Client: The target is 2-amino-4-hydroxy-6-hydroxymethyldihydropteridine pyrophosphokinase.

Target sequence: MIDVFLLLGSNLGDRKLLLNEAIERIEADVAPVLQASSVYETQSWGKTDAPDYLNQVLMLQTGLTAREVLRRILAIELLMGRRREEKWGSRTIDIDILFYGDAIIDEPDLKIPHPEMHKRRFTLEPLAELAPEFEHPGIKKNILRLKSELIDDLVVKKV

Starting minibinder: SLLAELLKVERRFRKRLRDLAAVTERFSRHVKAQGGNPSAEALQEFLNFVDFQNEMMAMDQARIAELRRLRQ

Here is the predicted structure of the unmutated complex.
């Protein structure tokens, strides 16, 4: 069994309902969710009409390979997609793989650890809630250390 | 109970079948909107989904058969 950390994101519609639906689908098709962080909201800096993003980190254990996990989360994103013809690939939920155990995978469509996670407060805040001392296998720093080194000044709050 | 689990898996199977139909209809509309020429990427994404959904439905069908046998 391998420990997997997933990041969920939603900024359209009923965001909390969509996060909950994603969790249900992950439990059905990927693995039982062993831990879930609080939900965090990132303030938009922008001139955007979209609601601010909600993010949540999940921890699972699975016997699936990383490629199989990716396949299943992509199917979930597609199922939860918007129903407009011109936007076949449009999504209401983002699901990213942050870690797959201590593996380092660098393939065109599968990069683990997630290559941007160490730069993003909306990722590290919920992740630090669940696994503050977990070591990033590539950078060799734990999550609390990565968070302390963030340049990202966006405001991220529990909601 | 075995009956509760059977009903749960049967409901899950029917939901997967409805989801497959809905995604297929969505892709069909996309194909028409593209003049019959969807991108290779969109086609591959759809085919990967169909393969995955069929695998999950087959697993549900096998579980249903096993549960029915255990309840006899």
């Amino acid at each position: 069994m391998i420990d997997v950390f997933l990041l969920l994101g939603s900024n359209l519609g009923d965001r909390k309902l969509l996060l909950n639906e994603a969790i249900e689908r992950i439990e059905a098709d990927v693995a039982p969710v062993l831990q879930a962080s609080s939900v965090y909201e990132t303030q938009s800096w922008g001139k955007t009409d979209a609601p601010d993003y909600l993010n949540q980190v999940l921890m699972l254990q699975t016997g699936l390979t990383a490629r199989e996990v990716l396949r299943r989360i992509l199917a979930i994103e597609l199922l939860m997609g918007r129903r407009r013809e011109e936007k076949w690939g449009s999504r209401t939920i983002d699901i990213d793989i942050l870690f797959y155990g201590d593996a380092i995978i660098d393939e065109p469509d599968l990069k683990i650890p997630h290559p941007e996670m160490h730069k993003r407060r909306f990722t590290l805040e919920p992740l630090a809630e669940l696994a503050p001392e977990f070591e990033h296998p590539g950078i060799k720093k734990n999550i609390l250390r990565l968070k302390s080194e963030l340049i990202d000044d966006l405001v991220v709050k529990k909601v | 109970s075995l009956l509760a689990e059977l009903l749960k898996v049967e409901r899950r199977f029917r939901k997967r079948l409805r989801d497959l139909a809905a995604v297929t209809e969505r892709f069909s509309r996309h194909v028409k909107a593209q003049g019959g020429n969807p991108s290779a990427e969109a086609l591959q994404e759809f085919l990967n989904f169909v393969d995955f959904q069929n695998e999950m439905m087959a697993m549900d069908q096998a579980r249903i058969a096993e549960l029915r046998r255990l309840r006899q």

Consultant: Every structure and binding outcome here comes from computation rather than experiment.

Client: What does D51G+E55K do to the binder?

Consultant: Computed binding goes down sharply. Binder E55 starts with a salt bridge to target R71, which D51 only grazes, and the mutant cannot be placed reliably. Lysine may be repelled by that arginine, while glycine could loosen the helix. The start remains the running best.

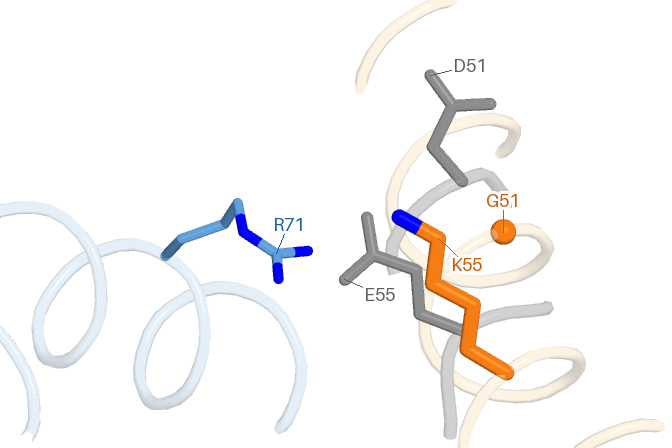
D51G+E55K near target R71, with old side chains gray, new ones orange and target residues blue. Dashes in these pictures mark polar contacts in a single prediction; the discussion ignores those that don't recur across predictions.

Client: How about D19Q+A42F?

Consultant: It sends computed binding far down. On the binder's first helix, Q19 still rests against target L79 but loses aspartate's salt bridge to target R25. F42, on the second helix, adds packing against target W88 and G89. Either the lost charge or the added bulk could be responsible.

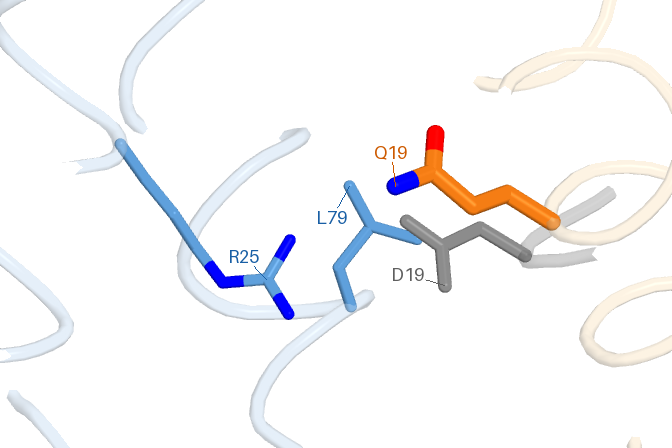
D19Q beside target R25 and L79.

Client: And F27L+M56Q?

Consultant: Computed binding goes down. Leucine keeps position 27 against target W88, whereas Q56 gives up methionine's packing on target D29 and only brushes target R72. Both mutations reduce nonpolar surface, which may be the cost.

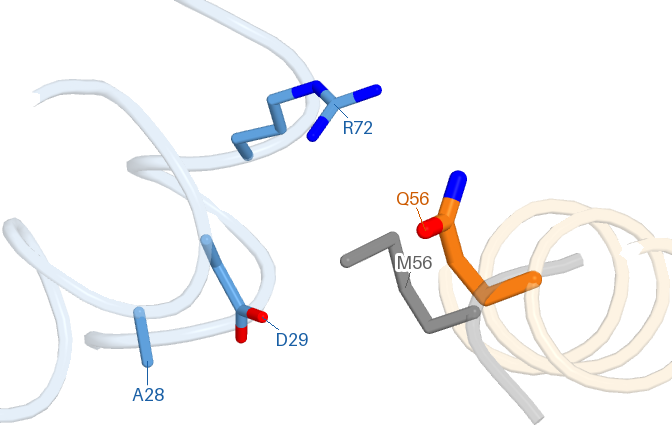
M56Q with target A28, D29 and R72.

Client: What happens with F49Y+Q53S?

Consultant: Computed binding goes up, making this design the running best. Y49 covers the same helical patch as phenylalanine, target A75, L78 and L79, and position 53 has no lasting contact before or after. Binder R26 gains a hydrogen bond to the backbone of target L79, so the benefit may be indirect.

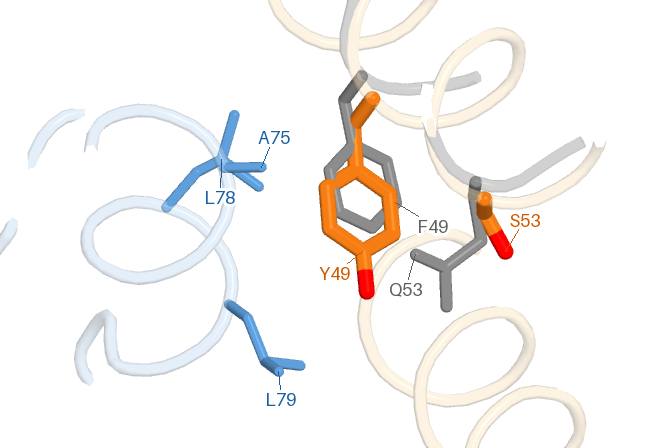
F49Y+Q53S with target A75, L78 and L79.

Client: Building on that, what about D19L+D51N?

Consultant: Computed binding drops steeply, with no dependable bound arrangement. Leucine cannot reproduce the salt bridge from binder D19 to target R25. Since binder D51 hardly meets target R71, losing the acid at 19 seems the likelier cause.

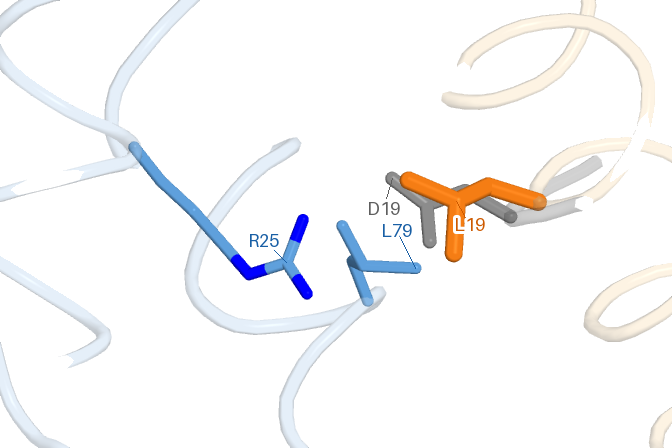
D19L near target R25 and L79.

Client: How does F27N+Y49F compare?

Consultant: Computed binding falls. Both positions keep their partners, but binder V23 loses target L78, and binder R29 loses its hydrogen bond to the backbone of target R83. Small, polar asparagine probably suits target W88 less than a ring does, and undoing the tyrosine may also contribute.

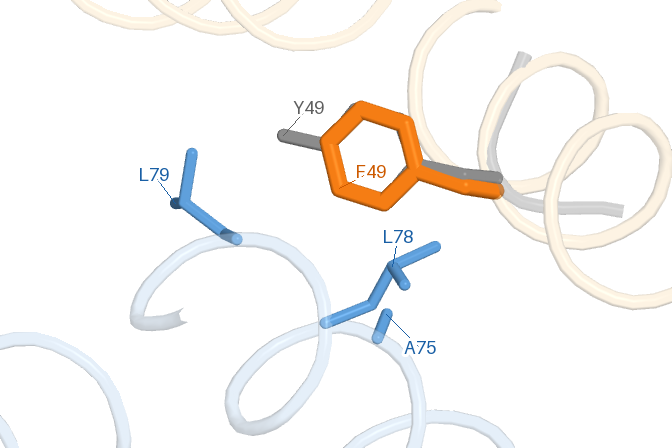
Y49F against target A75, L78 and L79.

Client: What comes of R16F+R29A?

Consultant: That pair takes computed binding down. F16 merely packs against target D29, where arginine forms a salt bridge, and binder A29 cannot bond to the backbone of target R83. Binder K15 picks up a bridge to target D29, apparently without making up the difference.

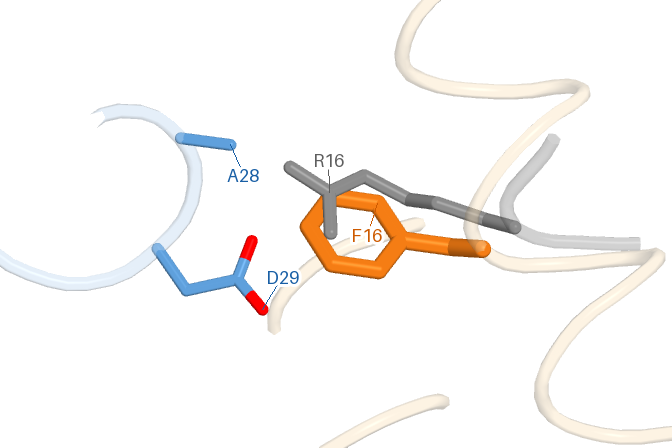
R16F beside target A28 and D29.

Client: And A42T+E55R?

Consultant: Computed binding goes down a long way. T42 lies against target W88, as alanine does in the running best. Position 55 switches its salt bridge from target R71 to target E68, and binder R26 loses its bond to target L79. Together with E55K, this suggests positive charge fits poorly at 55.

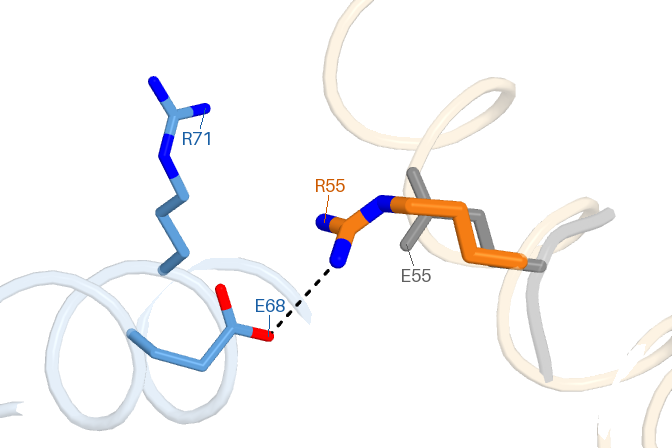
E55R with target E68 and R71.

Client: What about R26M+R29W?

Consultant: The result is a large fall in computed binding. Binder R26 hydrogen-bonds to the backbone of target L78 and L79, and binder R29 to that of target R83. M26 only leans on target R82, and W29 finds no stable partner. Arginine readily donates hydrogen bonds to backbone carbonyls, which methionine cannot, and that plausibly matters here.

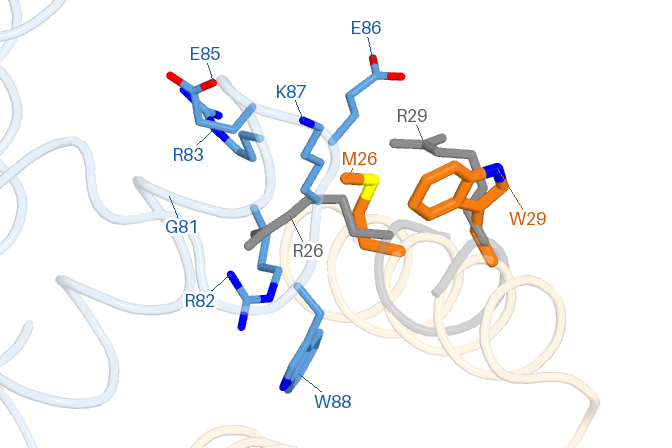
R26M+R29W near target R82, R83 and W88.

Client: Does R26Q+A33E change anything?

Consultant: Computed binding goes down. Q26 bonds to the target backbone at R82 and E85 instead of L78 and L79. E33 loses alanine's packing on target E86, and binder R29 lets go of target R83. The relocated bonds may be a poor substitute, though E33 could share the blame.

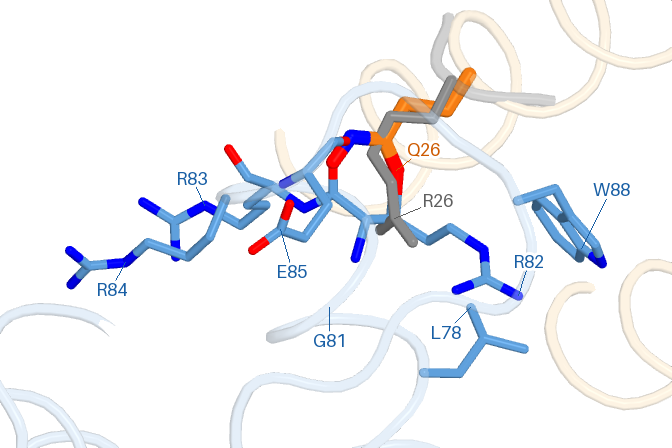
R26Q with target L78, R82 and E85.

Client: How does R12L+E55D fare?

Consultant: Computed binding rises, and both mutations join the running best. D55 keeps the salt bridge to target R71, while L12, like arginine, only skims target A28. The shorter acid might hold the bridge with less flexibility, but the contacts themselves do not explain the gain.

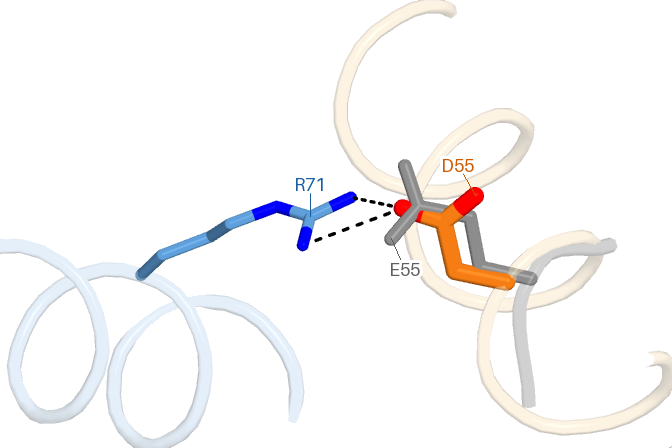
E55D beside target R71.

Client: What does R29K+A62R do?

Consultant: Computed binding stays about level, so neither is kept. Binder K29 drops the backbone bond to target R83, and position 62 makes no sustained contact either way. That bond looks dispensable, which points toward positions 16 and 26 in the earlier designs that mutate binder R29.

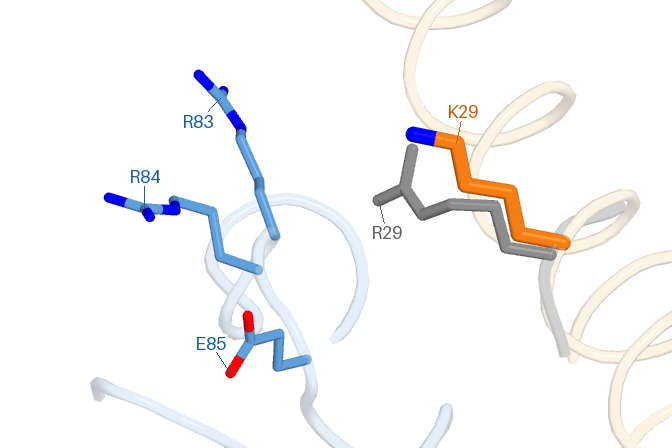
R29K near target R83, R84 and E85.

Client: And K15R+A42G?

Consultant: Up goes computed binding, giving a new running best. Binder K15 sits near the like charge of target R25. R15 does too, but also packs against it and forms a salt bridge with target E24. Position 42 scarcely reaches target W88 as either residue, so arginine is the more plausible contributor.

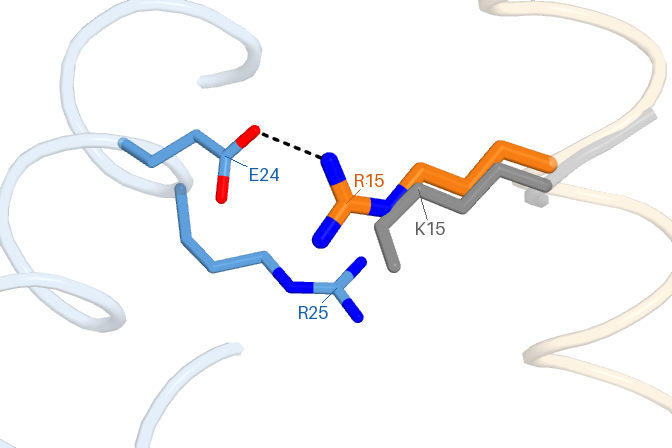
K15R with target E24 and R25.

Client: From there, what about G42A+M59E?

Consultant: Computed binding hardly moves, and the running best stands. A42 settles against target W88, and E59 turns a glancing contact with target R72 into a salt bridge. An extra charge pair need not help, perhaps because its partners give up favorable contacts with water.

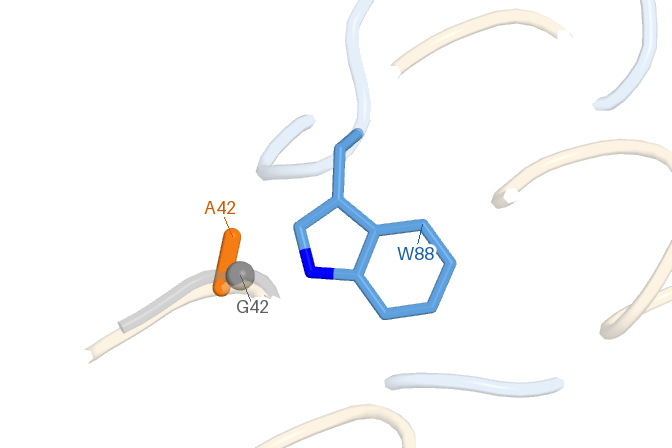
G42A beside target W88.

Client: What is the effect of F27V+F52L?

Consultant: Computed binding declines. V27 no longer holds target W88, and binder V23 and E45 lose it too. Binder F52 lies across target D29, R72 and A75, whereas L52 meets target R71 and R72. The smaller side chains probably cover these surfaces less well, though their effects cannot be separated.

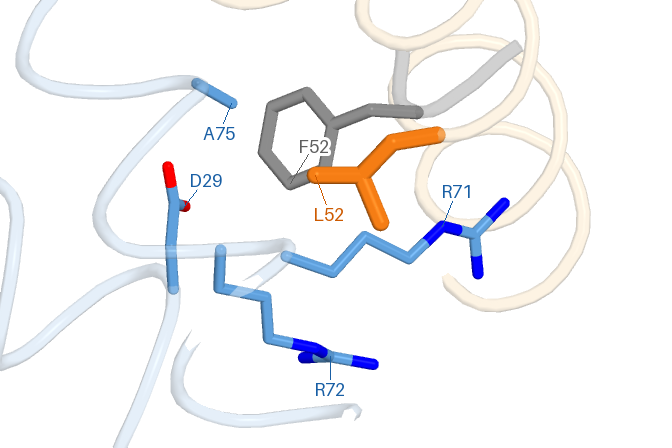
F52L among target D29, R71, R72 and A75.

Client: How about F27Y+G42A?

Consultant: Computed binding is essentially unchanged, so neither carries forward. Y27 packs against target W88 as phenylalanine does, and binder A42 and E45 add packing there. Set beside leucine, asparagine and valine, this suggests position 27 favors an aromatic ring.

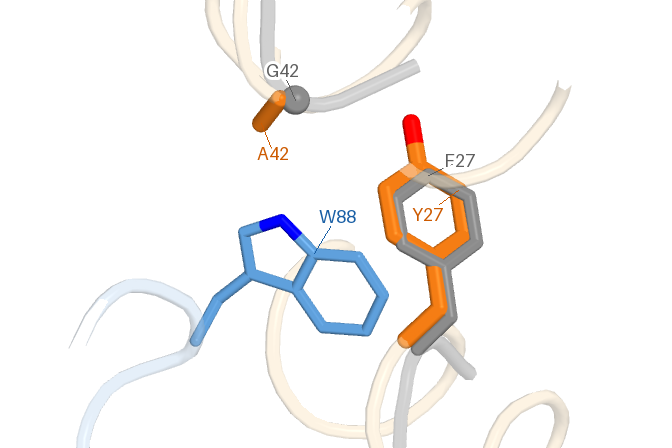
F27Y+G42A around target W88.

Client: And V23R+R26F?

Consultant: Computed binding plunges. Binder V23 nestles against target L79 and W88, while R23 moves to target L78. F26 still touches target W88 but cannot make arginine's backbone bonds, and binder E45 and F46 lose that tryptophan. Putting charge on a nonpolar patch and removing the bonds could both hurt.

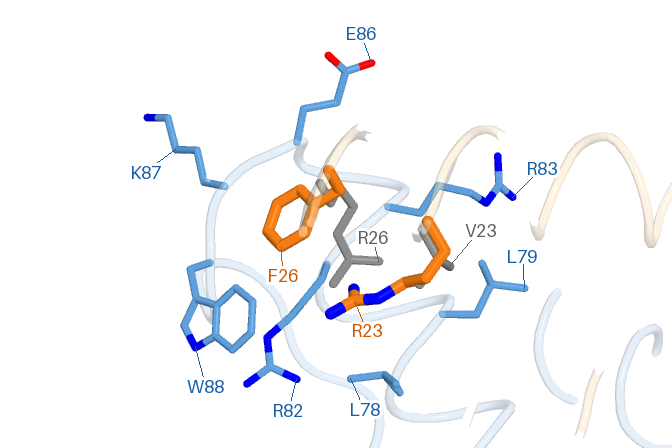
V23R+R26F with target L78, L79 and W88.

Client: What happens with E45V+Y49L?

Consultant: Computed binding goes down. V45 replaces a hydrogen bond to target W88 with packing, and L49 still covers target A75 and L78, adding L79. Binder R15 loses its bridge to target E24, and binder R26 its bond to target L79. The binder may be sitting differently, at the expense of polar contacts.

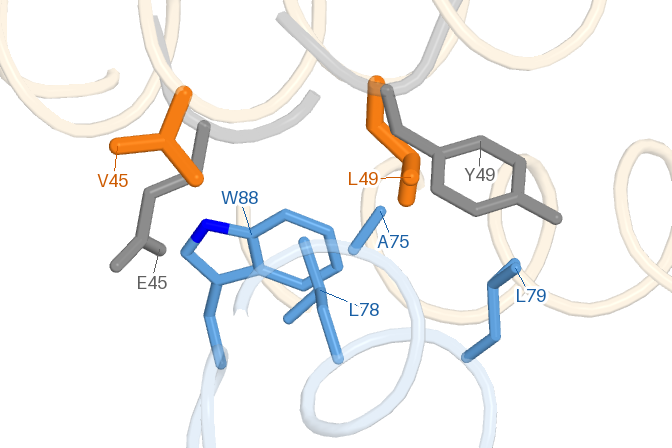
E45V+Y49L with target A75, L78, L79 and W88.

Client: What about G42A+D51A?

Consultant: Computed binding holds about steady, leaving the running best in place. A42 rests on target W88, while A51 loses a backbone hydrogen bond with target R71. Binder D51 thus appears replaceable, at least by alanine.

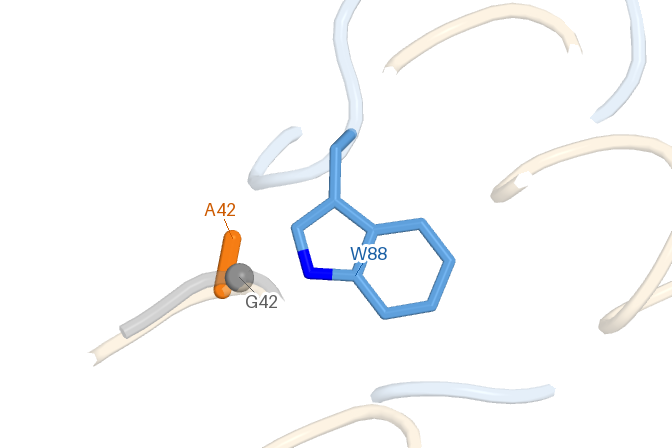
G42A next to target W88.

Client: Which design is best overall?

Consultant: The one carrying R12L+K15R+A42G+F49Y+Q53S+E55D, whose computed binding is far above the start's.

Its sequence: SLLAELLKVERLFRRRLRDLAAVTERFSRHVKAQGGNPSAEGLQEFLNYVDFSNDMMAMDQARIAELRRLRQ

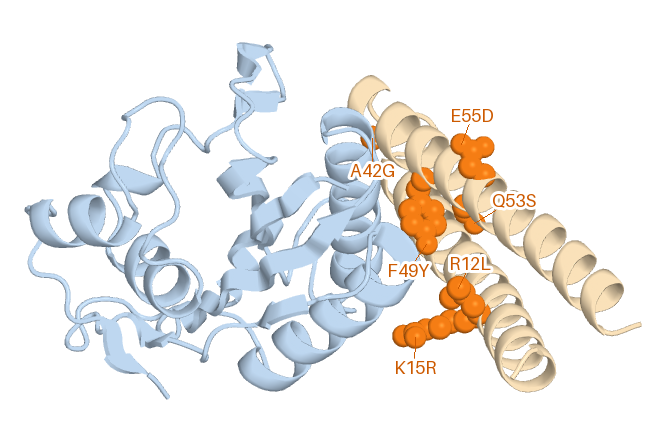
The whole final complex, with the target pale blue, the binder pale orange and side chains that differ from the start as orange spheres.

Client: So what does this target want from a binder?

Consultant: Because the mutations come in pairs, individual roles are inferred. The predictions favor matched charges: binder R15 and R16 facing target E24 and D29, and acids at binder 19 and 55 facing target R25 and R71. They also favor arginine at binder 26, bonding to the backbone of target L78 and L79.

For packing, they favor a small nonpolar residue at binder 23 and an aromatic at 27 against target W88, which binder H30, E45 and F46 also contact. Binder Y49, F52 and M56 supply rings and nonpolar bulk across target D29, R72, A75 and L78.

On the binder, the predictions argue against removing the acid at 19, placing positive charge at 23 or 55, replacing R16 or R26, and trading the rings at 27, 49 or 52 for smaller side chains.